# Antibody Fv recognition of a Eubacteriales DNA-packaging protein

The target was a DNA-packaging protein from Eubacteriales, possibly a single domain of it.

Target sequence: MIEQIKLSMRISHDKLDNDIDANINACLCDLSRVGVATAGKENDPLIVKSAEFYCKWQYNYDGSADRYERAYVALRDSLSLCGDYNAK

Starting Fv, numbered sequentially along each chain: VH: EVQLVESGGGLVQPGGSLRLSCAASGFTLSDYDMHWVRQAPGQGLEWVAYISADGSTTSYADSVKGRFTISADTSKNTAYLQMNSLRAEDTAVYYCARLYSYGLSESYFNEEGYWGQGTLVTVSS VL: DIQMTQSPSSLSASVGDRVTITCRASQSISNFLAWYQQKPGKAPKLLIYSASSLQSGVPSRFSGSRSGTDFTLTISSLQPEDFATYYCQQKGIFQKPATFGQGTKVEIK

Predicted starting complex, target first:
Amino acid sequence: MIEQIKLSMRISHDKLDNDIDANINACLCDLSRVGVATAGKENDPLIVKSAEFYCKWQYNYDGSADRYERAYVALRDSLSLCGDYNAK
Amino acid sequence: EVQLVESGGGLVQPGGSLRLSCAASGFTLSDYDMHWVRQAPGQGLEWVAYISADGSTTSYADSVKGRFTISADTSKNTAYLQMNSLRAEDTAVYYCARLYSYGLSESYFNEEGYWGQGTLVTVSS
Amino acid sequence: DIQMTQSPSSLSASVGDRVTITCRASQSISNFLAWYQQKPGKAPKLLIYSASSLQSGVPSRFSGSRSGTDFTLTISSLQPEDFATYYCQQKGIFQKPATFGQGTKVEIK
Repeated sequence: MIEQIKLSMRISHDKLDNDIDANINACLCDLSRVGVATAGKENDPLIVKSAEFYCKWQYNYDGSADRYERAYVALRDSLSLCGDYNAK
Repeated sequence: EVQLVESGGGLVQPGGSLRLSCAASGFTLSDYDMHWVRQAPGQGLEWVAYISADGSTTSYADSVKGRFTISADTSKNTAYLQMNSLRAEDTAVYYCARLYSYGLSESYFNEEGYWGQGTLVTVSS
Repeated sequence: DIQMTQSPSSLSASVGDRVTITCRASQSISNFLAWYQQKPGKAPKLLIYSASSLQSGVPSRFSGSRSGTDFTLTISSLQPEDFATYYCQQKGIFQKPATFGQGTKVEIK
């Protein structure tokens, strides 16, 4: 997951890996908070996309943090209503 | 061991030009982004310009864009600020600095803050 | 571009007081914020990087914290040598210009 997110943001070094891991974990916690099943889904395309939007929001990728926040919230809330991603 | 020494400041008339130098020692200039930051008397810090470590990217504050040019000479381990069309509001102490920054590659990454002692530029008629 | 709104512009405090200075970023900058101290006639000195990491040689009475886009520098017990002006500075991986807060002058009574 982290390698895919670094590639999407064009980060070519490992000096931010601990910070990016913390943001990924915060994203997974927020997904779980709203009932999205995340366990064993670290390679799921929509879970990875959620983490990508979350990180692009946090790091203000291309100056578009507001846009990525809205994309993250929309995807998160959509997943919470999807039976394939429901923790229950 | 890391030192930055600014020079080239002085008194200049409005409309004049001045070139500031920032001699670096204790590190290789081309490994870091370099910045110019100015401080008018009794005022706060104002970012002025930066040059990327590889020299490929420059950026300027709107207040100086079109009048100032940042450059670097890696053979002399020295950065420069060419200031043209100077105005009274450009009067300040000019610092060169390695500012705290993160970047896309390791060469733009800096968790240390090193500043020179500054050089005074006075623009008055 | 990212604006840093720093407050207060000045404060007066006694030795031993707890002092708090805040900066707000106009957009998300993650934790990519630094705090600098500047004494009269001197260049700024880095105190805190990455919002909360203490620079080598800086006394432990200095600390930094983040809540969203709000950042705080705290001096837990003000000392006479802490008379200075403090600036926040952002420079993230995607933000081109470095942006400073307006500064906070701390005066010792």

All structures and binding effects described here were predicted by computation, and none was measured.

## Round 1: VH Y102F

For binding to the target, VH Y102F was predicted to be strongly detrimental. In the parent sequence, this CDR-H3 tyrosine rested against target L16, but the variant could not be placed reliably on the target. Phenylalanine keeps the ring and lacks only the hydroxyl, so the hydroxyl may have mattered, although the contacts did not show how.

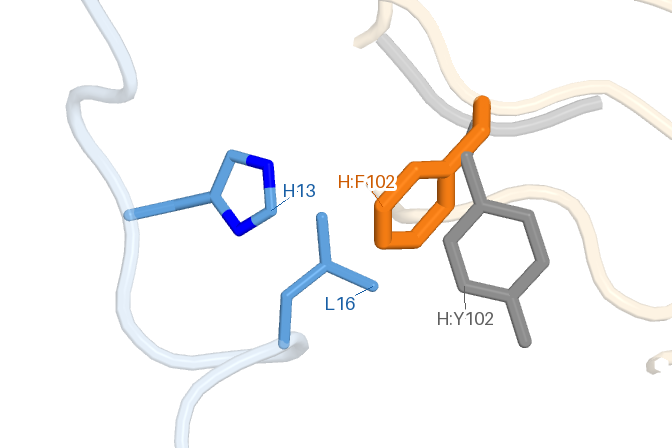
VH Y102F is overlaid on the parent pose near target H13 and L16, with the old side chain in gray, the new one in orange and target residues in blue. Only one of the repeated predictions is pictured each time, with dashes for its possible hydrogen bonds; only those that persist from model to model count as bonds in the text.

## Round 2: VH Y102F and VL S30N

With VH Y102F and VL S30N in place, the target was predicted to be engaged far less well than by the parent sequence. VL S30, in CDR-L1, had made a backbone-to-backbone hydrogen bond with target Q58 and lain against target Y59. The variant had no dependable binding geometry. Since VH Y102F had been very damaging alone, the round revealed little about the asparagine.

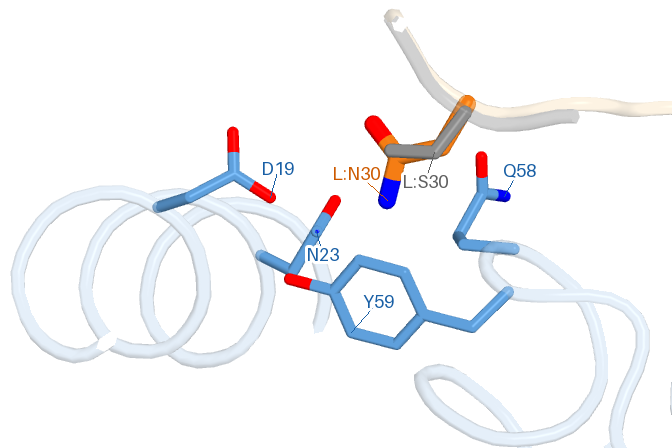
VL S30N is overlaid on the parent pose beside target D19, N23, Q58 and Y59.

## Round 3: VL F94G

The computed verdict on VL F94G was detrimental. The CDR-L3 phenylalanine had nestled against target M9, Y59 and Y61, and its removal left the complex poorly defined. Glycine offers nothing to such a sulfur-containing and aromatic surface, and it may also have loosened the loop.

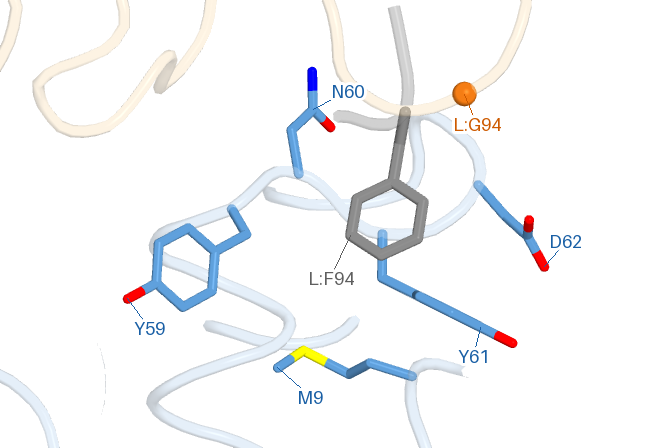
VL F94G is overlaid on the parent pose among target M9, Y59, N60, Y61 and D62.

## Round 4: VL S28N

The predicted effect of VL S28N was much weaker binding. This CDR-L1 serine had hydrogen-bonded to the backbone of target W57 and Q58, while its own backbone bonded to target N60. No reliable arrangement emerged for the variant. A short hydroxyl side chain can approach a backbone closely, and the longer amide probably could not reproduce that fit.

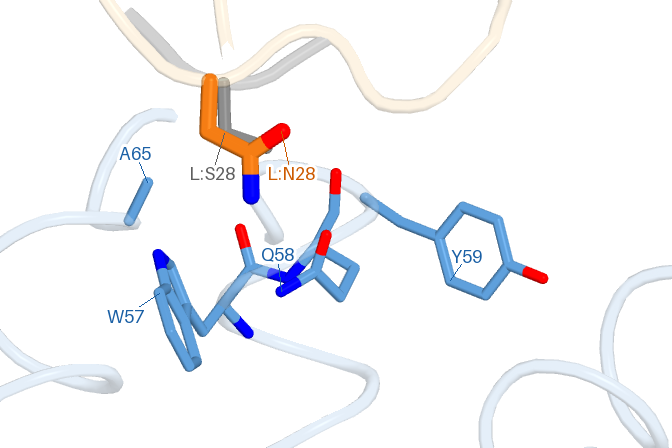
VL S28N is overlaid on the parent pose near target W57, Q58, Y59 and A65.

## Round 5: VH L104S

Introducing VH L104S gave much looser predicted binding. The CDR-H3 leucine had hydrogen-bonded through its backbone to target S12, and the variant's placement was uncertain. Serine could in principle make the same backbone bonds, so the leucine side chain may have supplied nonpolar bulk that held the loop in position.

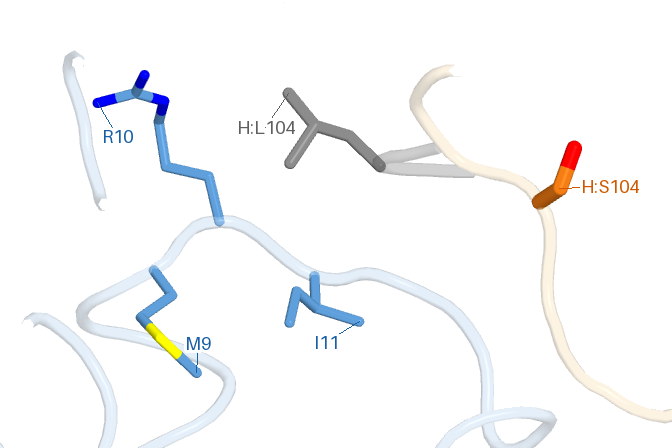
VH L104S is overlaid on the parent pose near target M9, R10 and I11.

## Round 6: VH F109W and VL S28N

Carrying VH F109W and VL S28N, the modelled complex appeared far less stable than that of the parent sequence. VH F109, in CDR-H3, had leaned on target K15, whose long aliphatic stem suits an aromatic face. The variant yielded no trustworthy contacts. VL S28N alone could account for the loss, leaving the effect of tryptophan unknown.

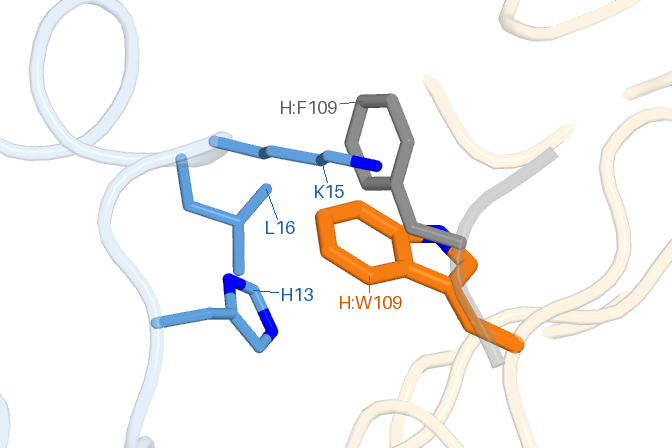
VH F109W is shown with target H13, K15 and L16.

## Round 7: VL F32A

For binding to the target, VL F32A was computed to be detrimental. This CDR-L1 ring had spanned target L16 and Y59, whereas the alanine variant had no well-defined position. A methyl group was presumably too small to cover that hydrophobic surface.

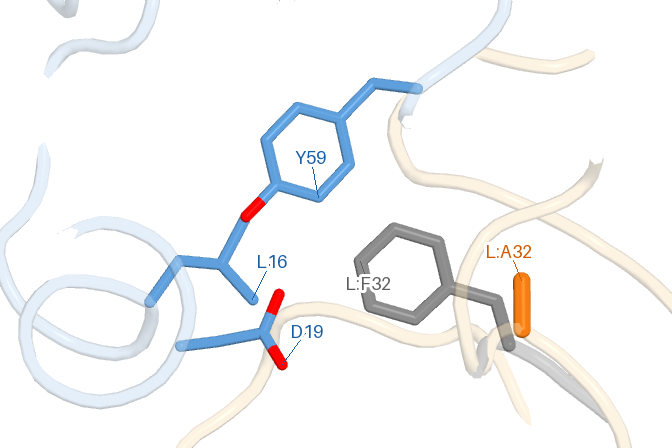
VL F32A is overlaid on the parent pose near target L16, D19 and Y59.

## Round 8: VL Q95R

With VL Q95R in place, predicted engagement of the target was far worse than with the parent sequence. The CDR-L3 glutamine had sat against target N60, and the variant could not be positioned with confidence. Arginine's extra length or its charge may have been unwelcome beside that neutral loop residue.

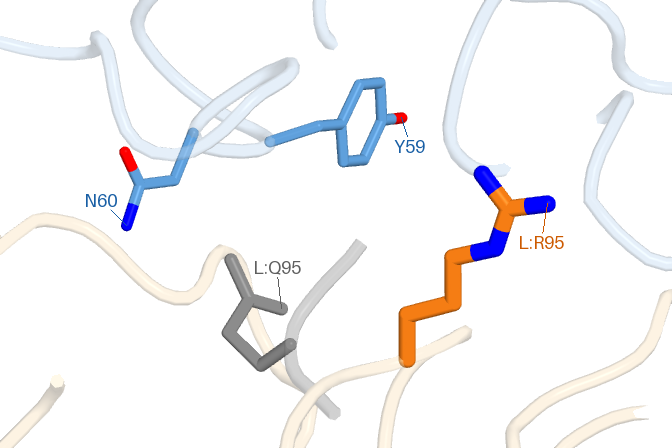
VL Q95R is overlaid on the parent pose next to target Y59 and N60.

## Round 9: VH S105D and VL P97S

The computed verdict on VH S105D with VL P97S was beneficial, and the variant became the parent sequence. VH position 105, in CDR-H3, only grazed target S12 and H13 as either serine or aspartate. VL position 97, in CDR-L3, had no persistent target contact before or after. The contacts therefore did not explain the gain, and neither mutation could be credited separately.

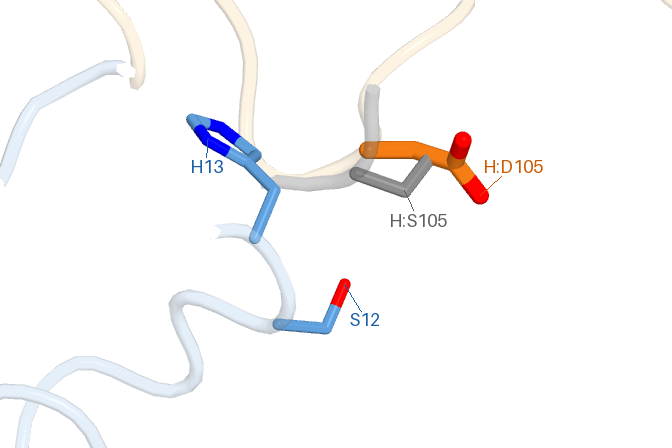
VH S105D is shown beside target S12 and H13.

## Round 10: VL Q27N and VL I29N

The predicted effect of VL Q27N with VL I29N was weaker binding. In CDR-L1, Q27 had lain against target N60 and hydrogen-bonded to it, while I29 merely brushed target Q58. The variant's geometry was unresolved. The shorter amide at VL 27 may have fallen short of its partner, or a polar residue at VL 29 may have unsettled the loop.

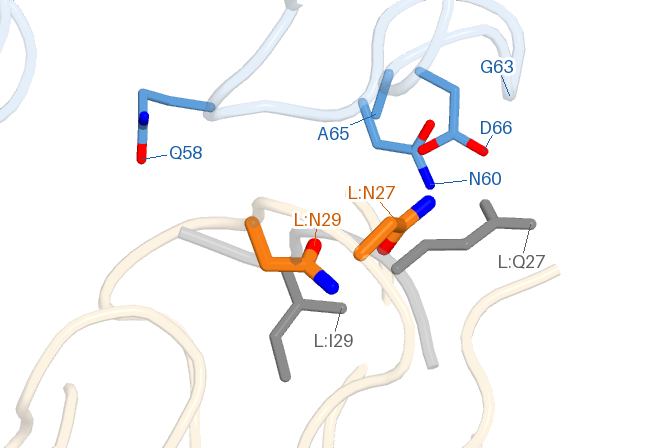
VL Q27N and VL I29N are overlaid on the parent pose near target Q58, N60, G63, A65 and D66.

## Round 11: VL F32D

Introducing VL F32D loosened predicted binding. Where phenylalanine had covered target L16 and Y59, aspartate kept only a glancing contact with the tyrosine, and VH L104 also lost its packing against target I11. New hydrogen bonds, from VL S28 to target Q58 and from VL S30 to target D19 and N23, did not compensate. As with alanine, the lost hydrophobic cover was the likely cause.

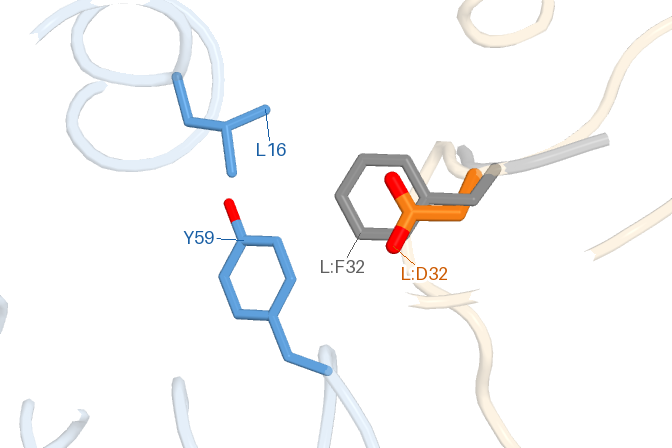
VL F32D is shown with target L16 and Y59.

## Round 12: VH G103T

Carrying VH G103T, the modelled complex appeared less stable than that of the parent sequence. This CDR-H3 position retained its backbone hydrogen bond to target H13, and VL S30 gained a bond to target D19, so the contacts did not account for the decline. The loop may have needed a backbone shape that is easy for glycine but strained for a β-branched residue.

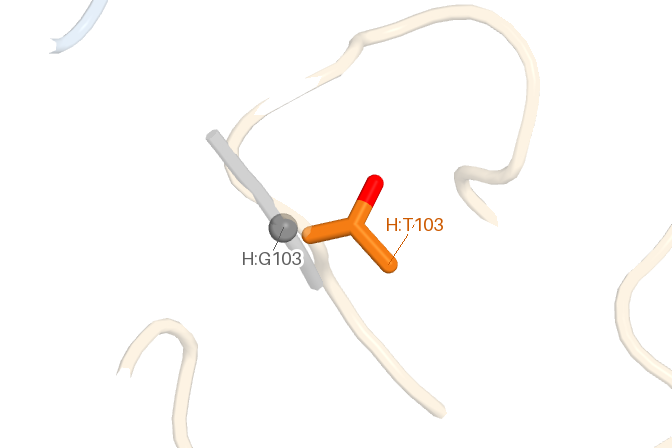
VH G103T is shown with no target residue close enough to be drawn.

## Round 13: VH E106S and VL N31D

For binding to the target, VH E106S with VL N31D was predicted to be detrimental. The CDR-H3 glutamate had lain along target H13 and K15 and formed a salt bridge with the lysine, whereas serine scarcely reached either. In CDR-L1, the hydrogen bond from N31 to target D19 gave way to a close approach of like charges. VH L104 also lost its packing against target I11. Both mutations looked electrostatically unfavorable, but their shares could not be separated.

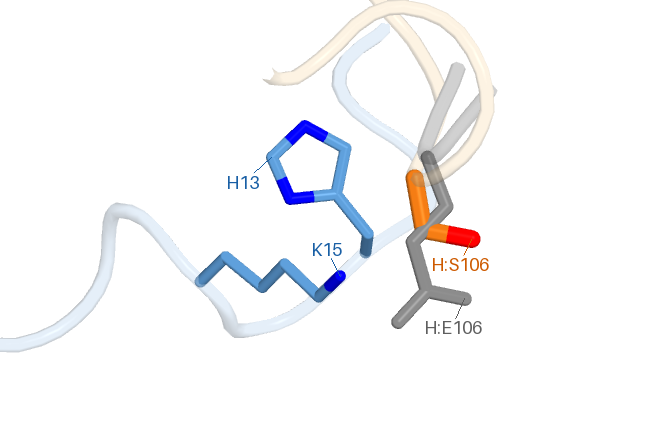
VH E106S is shown with target H13 and K15.

## Round 14: VL F94Y

With VL F94Y in place, the target was predicted to be engaged better than by the parent sequence, and the mutation was carried forward. Tyrosine preserved the ring's contacts with target M9, Y59 and Y61 and added a hydrogen bond to the backbone of target M9. That bond, presumably made by the hydroxyl, seemed to outweigh lost packing against target N60 and between VH L104 and target I11. Together with the glycine result, this suggested a site that needed a ring and rewarded a polar tip.

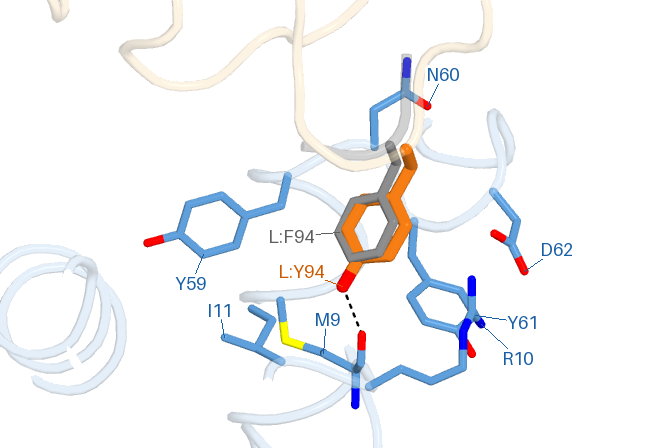
VL F94Y is shown among target M9, R10, I11, Y59, N60, Y61 and D62.

## Round 15: VL S28G and VL F32Y

The computed verdict on VL S28G with VL F32Y was strongly detrimental. VL S28 had fitted against target Q58 and bonded to its backbone and to target N60, while VL F32 had covered target L16 and Y59. No credible pose was found for the variant. Glycine removed a bonding hydroxyl and tyrosine brought one to a hydrophobic patch, and either could have been responsible.

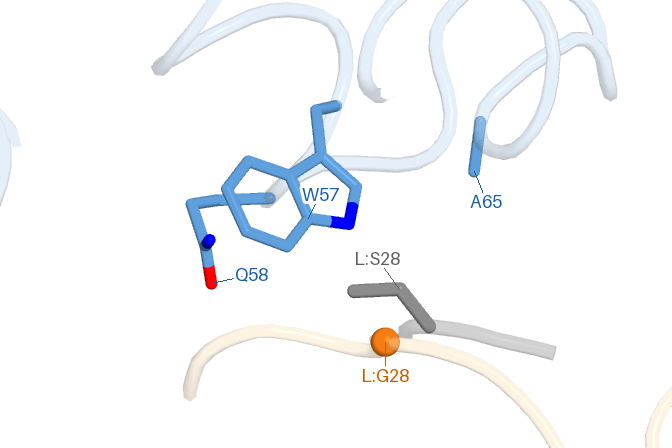
VL S28G is shown near target W57, Q58 and A65.

## Round 16: VL I93M

VL I93M left predicted binding neither stronger nor weaker, and it was not retained. The CDR-L3 isoleucine had rested on target L16. Methionine also reached target I11 and Y59, and VL Y94 picked up contact with target D62. The wider contact brought no net benefit, perhaps because a flexible side chain costs more to immobilize.

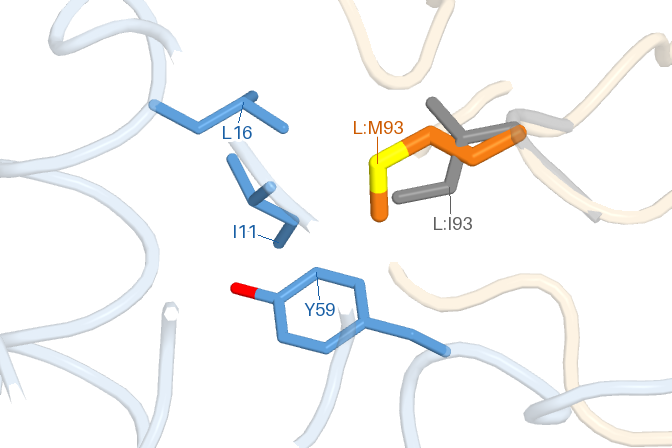
VL I93M is shown with target I11, L16 and Y59.

## Round 17: VL S30N

Introducing VL S30N gave much tighter predicted binding, and the variant became the parent sequence. Asparagine kept serine's backbone bond to target Q58 and its contact with target Y59, and added hydrogen bonds to target D19 and N23. These residues lie about a helical turn apart, and an amide, being both donor and acceptor, was probably well suited to bridging them. In round 2, on an earlier parent sequence, any such benefit had presumably been masked by VH Y102F.

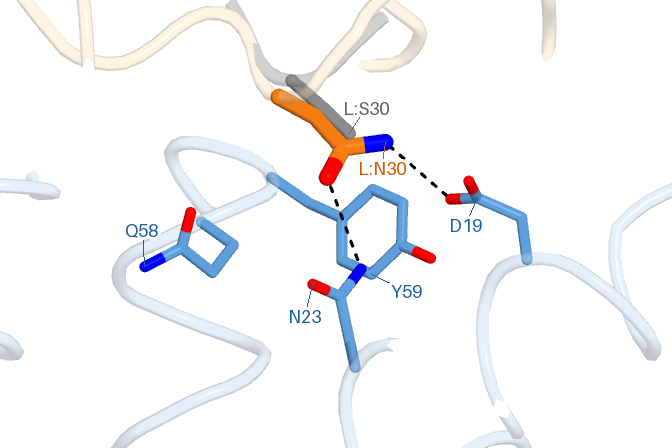
VL S30N is shown with target D19, N23, Q58 and Y59.

## Round 18: VL I93W

Carrying VL I93W, the modelled complex appeared far less stable than that of the parent sequence, which was kept. Isoleucine had fitted against target I11 and L16, whereas the tryptophan variant could not be seated reliably. Since methionine had been tolerated, the broad, rigid indole was probably too bulky for the space.

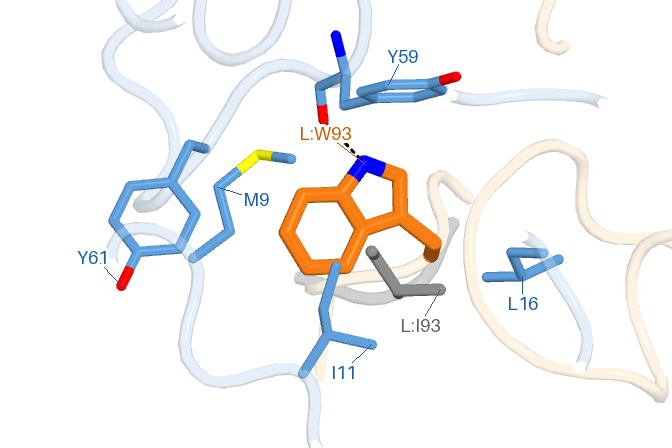
VL I93W is overlaid on the parent pose among target M9, I11, L16, Y59 and Y61.

## What the predictions favor

The best design came from round 17 and combined VH S105D with VL S30N, F94Y and P97S. It was predicted to bind far better than the starting Fv, with moderate confidence in its modelled interface.

Final Fv: VH: EVQLVESGGGLVQPGGSLRLSCAASGFTLSDYDMHWVRQAPGQGLEWVAYISADGSTTSYADSVKGRFTISADTSKNTAYLQMNSLRAEDTAVYYCARLYSYGLDESYFNEEGYWGQGTLVTVSS VL: DIQMTQSPSSLSASVGDRVTITCRASQSINNFLAWYQQKPGKAPKLLIYSASSLQSGVPSRFSGSRSGTDFTLTISSLQPEDFATYYCQQKGIYQKSATFGQGTKVEIK

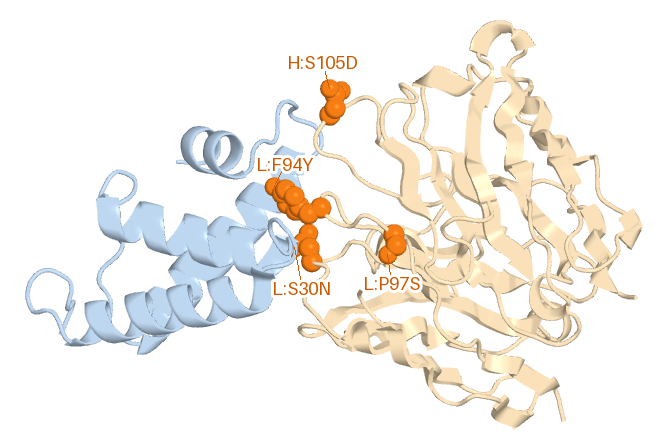
The final complex is shown with the target in pale blue, the binder in pale orange and the side chains that differ from the start as orange spheres.

On the hydrophobic surface formed by target M9, I11, L16, Y59 and Y61, the predictions favored phenylalanine at VL 32, a medium-sized nonpolar residue at VL 93, and tyrosine at both VL 94 and VH 102. They disfavored removing the rings at VL 32 or 94, placing tryptophan at VL 93, and dropping the hydroxyl at VH 102.

Along target S12 to K15, they favored glycine at VH 103 and leucine at VH 104, both bonding through the backbone, over threonine and serine respectively. Target K15 was met by VH E106 and F109, although neither was varied alone. VH D105 and VL S97 were supported only as a pair.

At the polar positions, the predictions favored neutral hydrogen-bonding groups of the right length: serine at VL 28 for the backbone of target W57 and Q58, and asparagine at VL 30 for target D19 and N23. The best model also kept VL Q27 and Q95 beside target N60, VL N31 bonded to target D19, and the unvaried framework residue VL R66 bonded to target Q58. The predictions argued against asparagine at VL 28, arginine at VL 95 and, more tentatively, an acidic side chain facing target D19.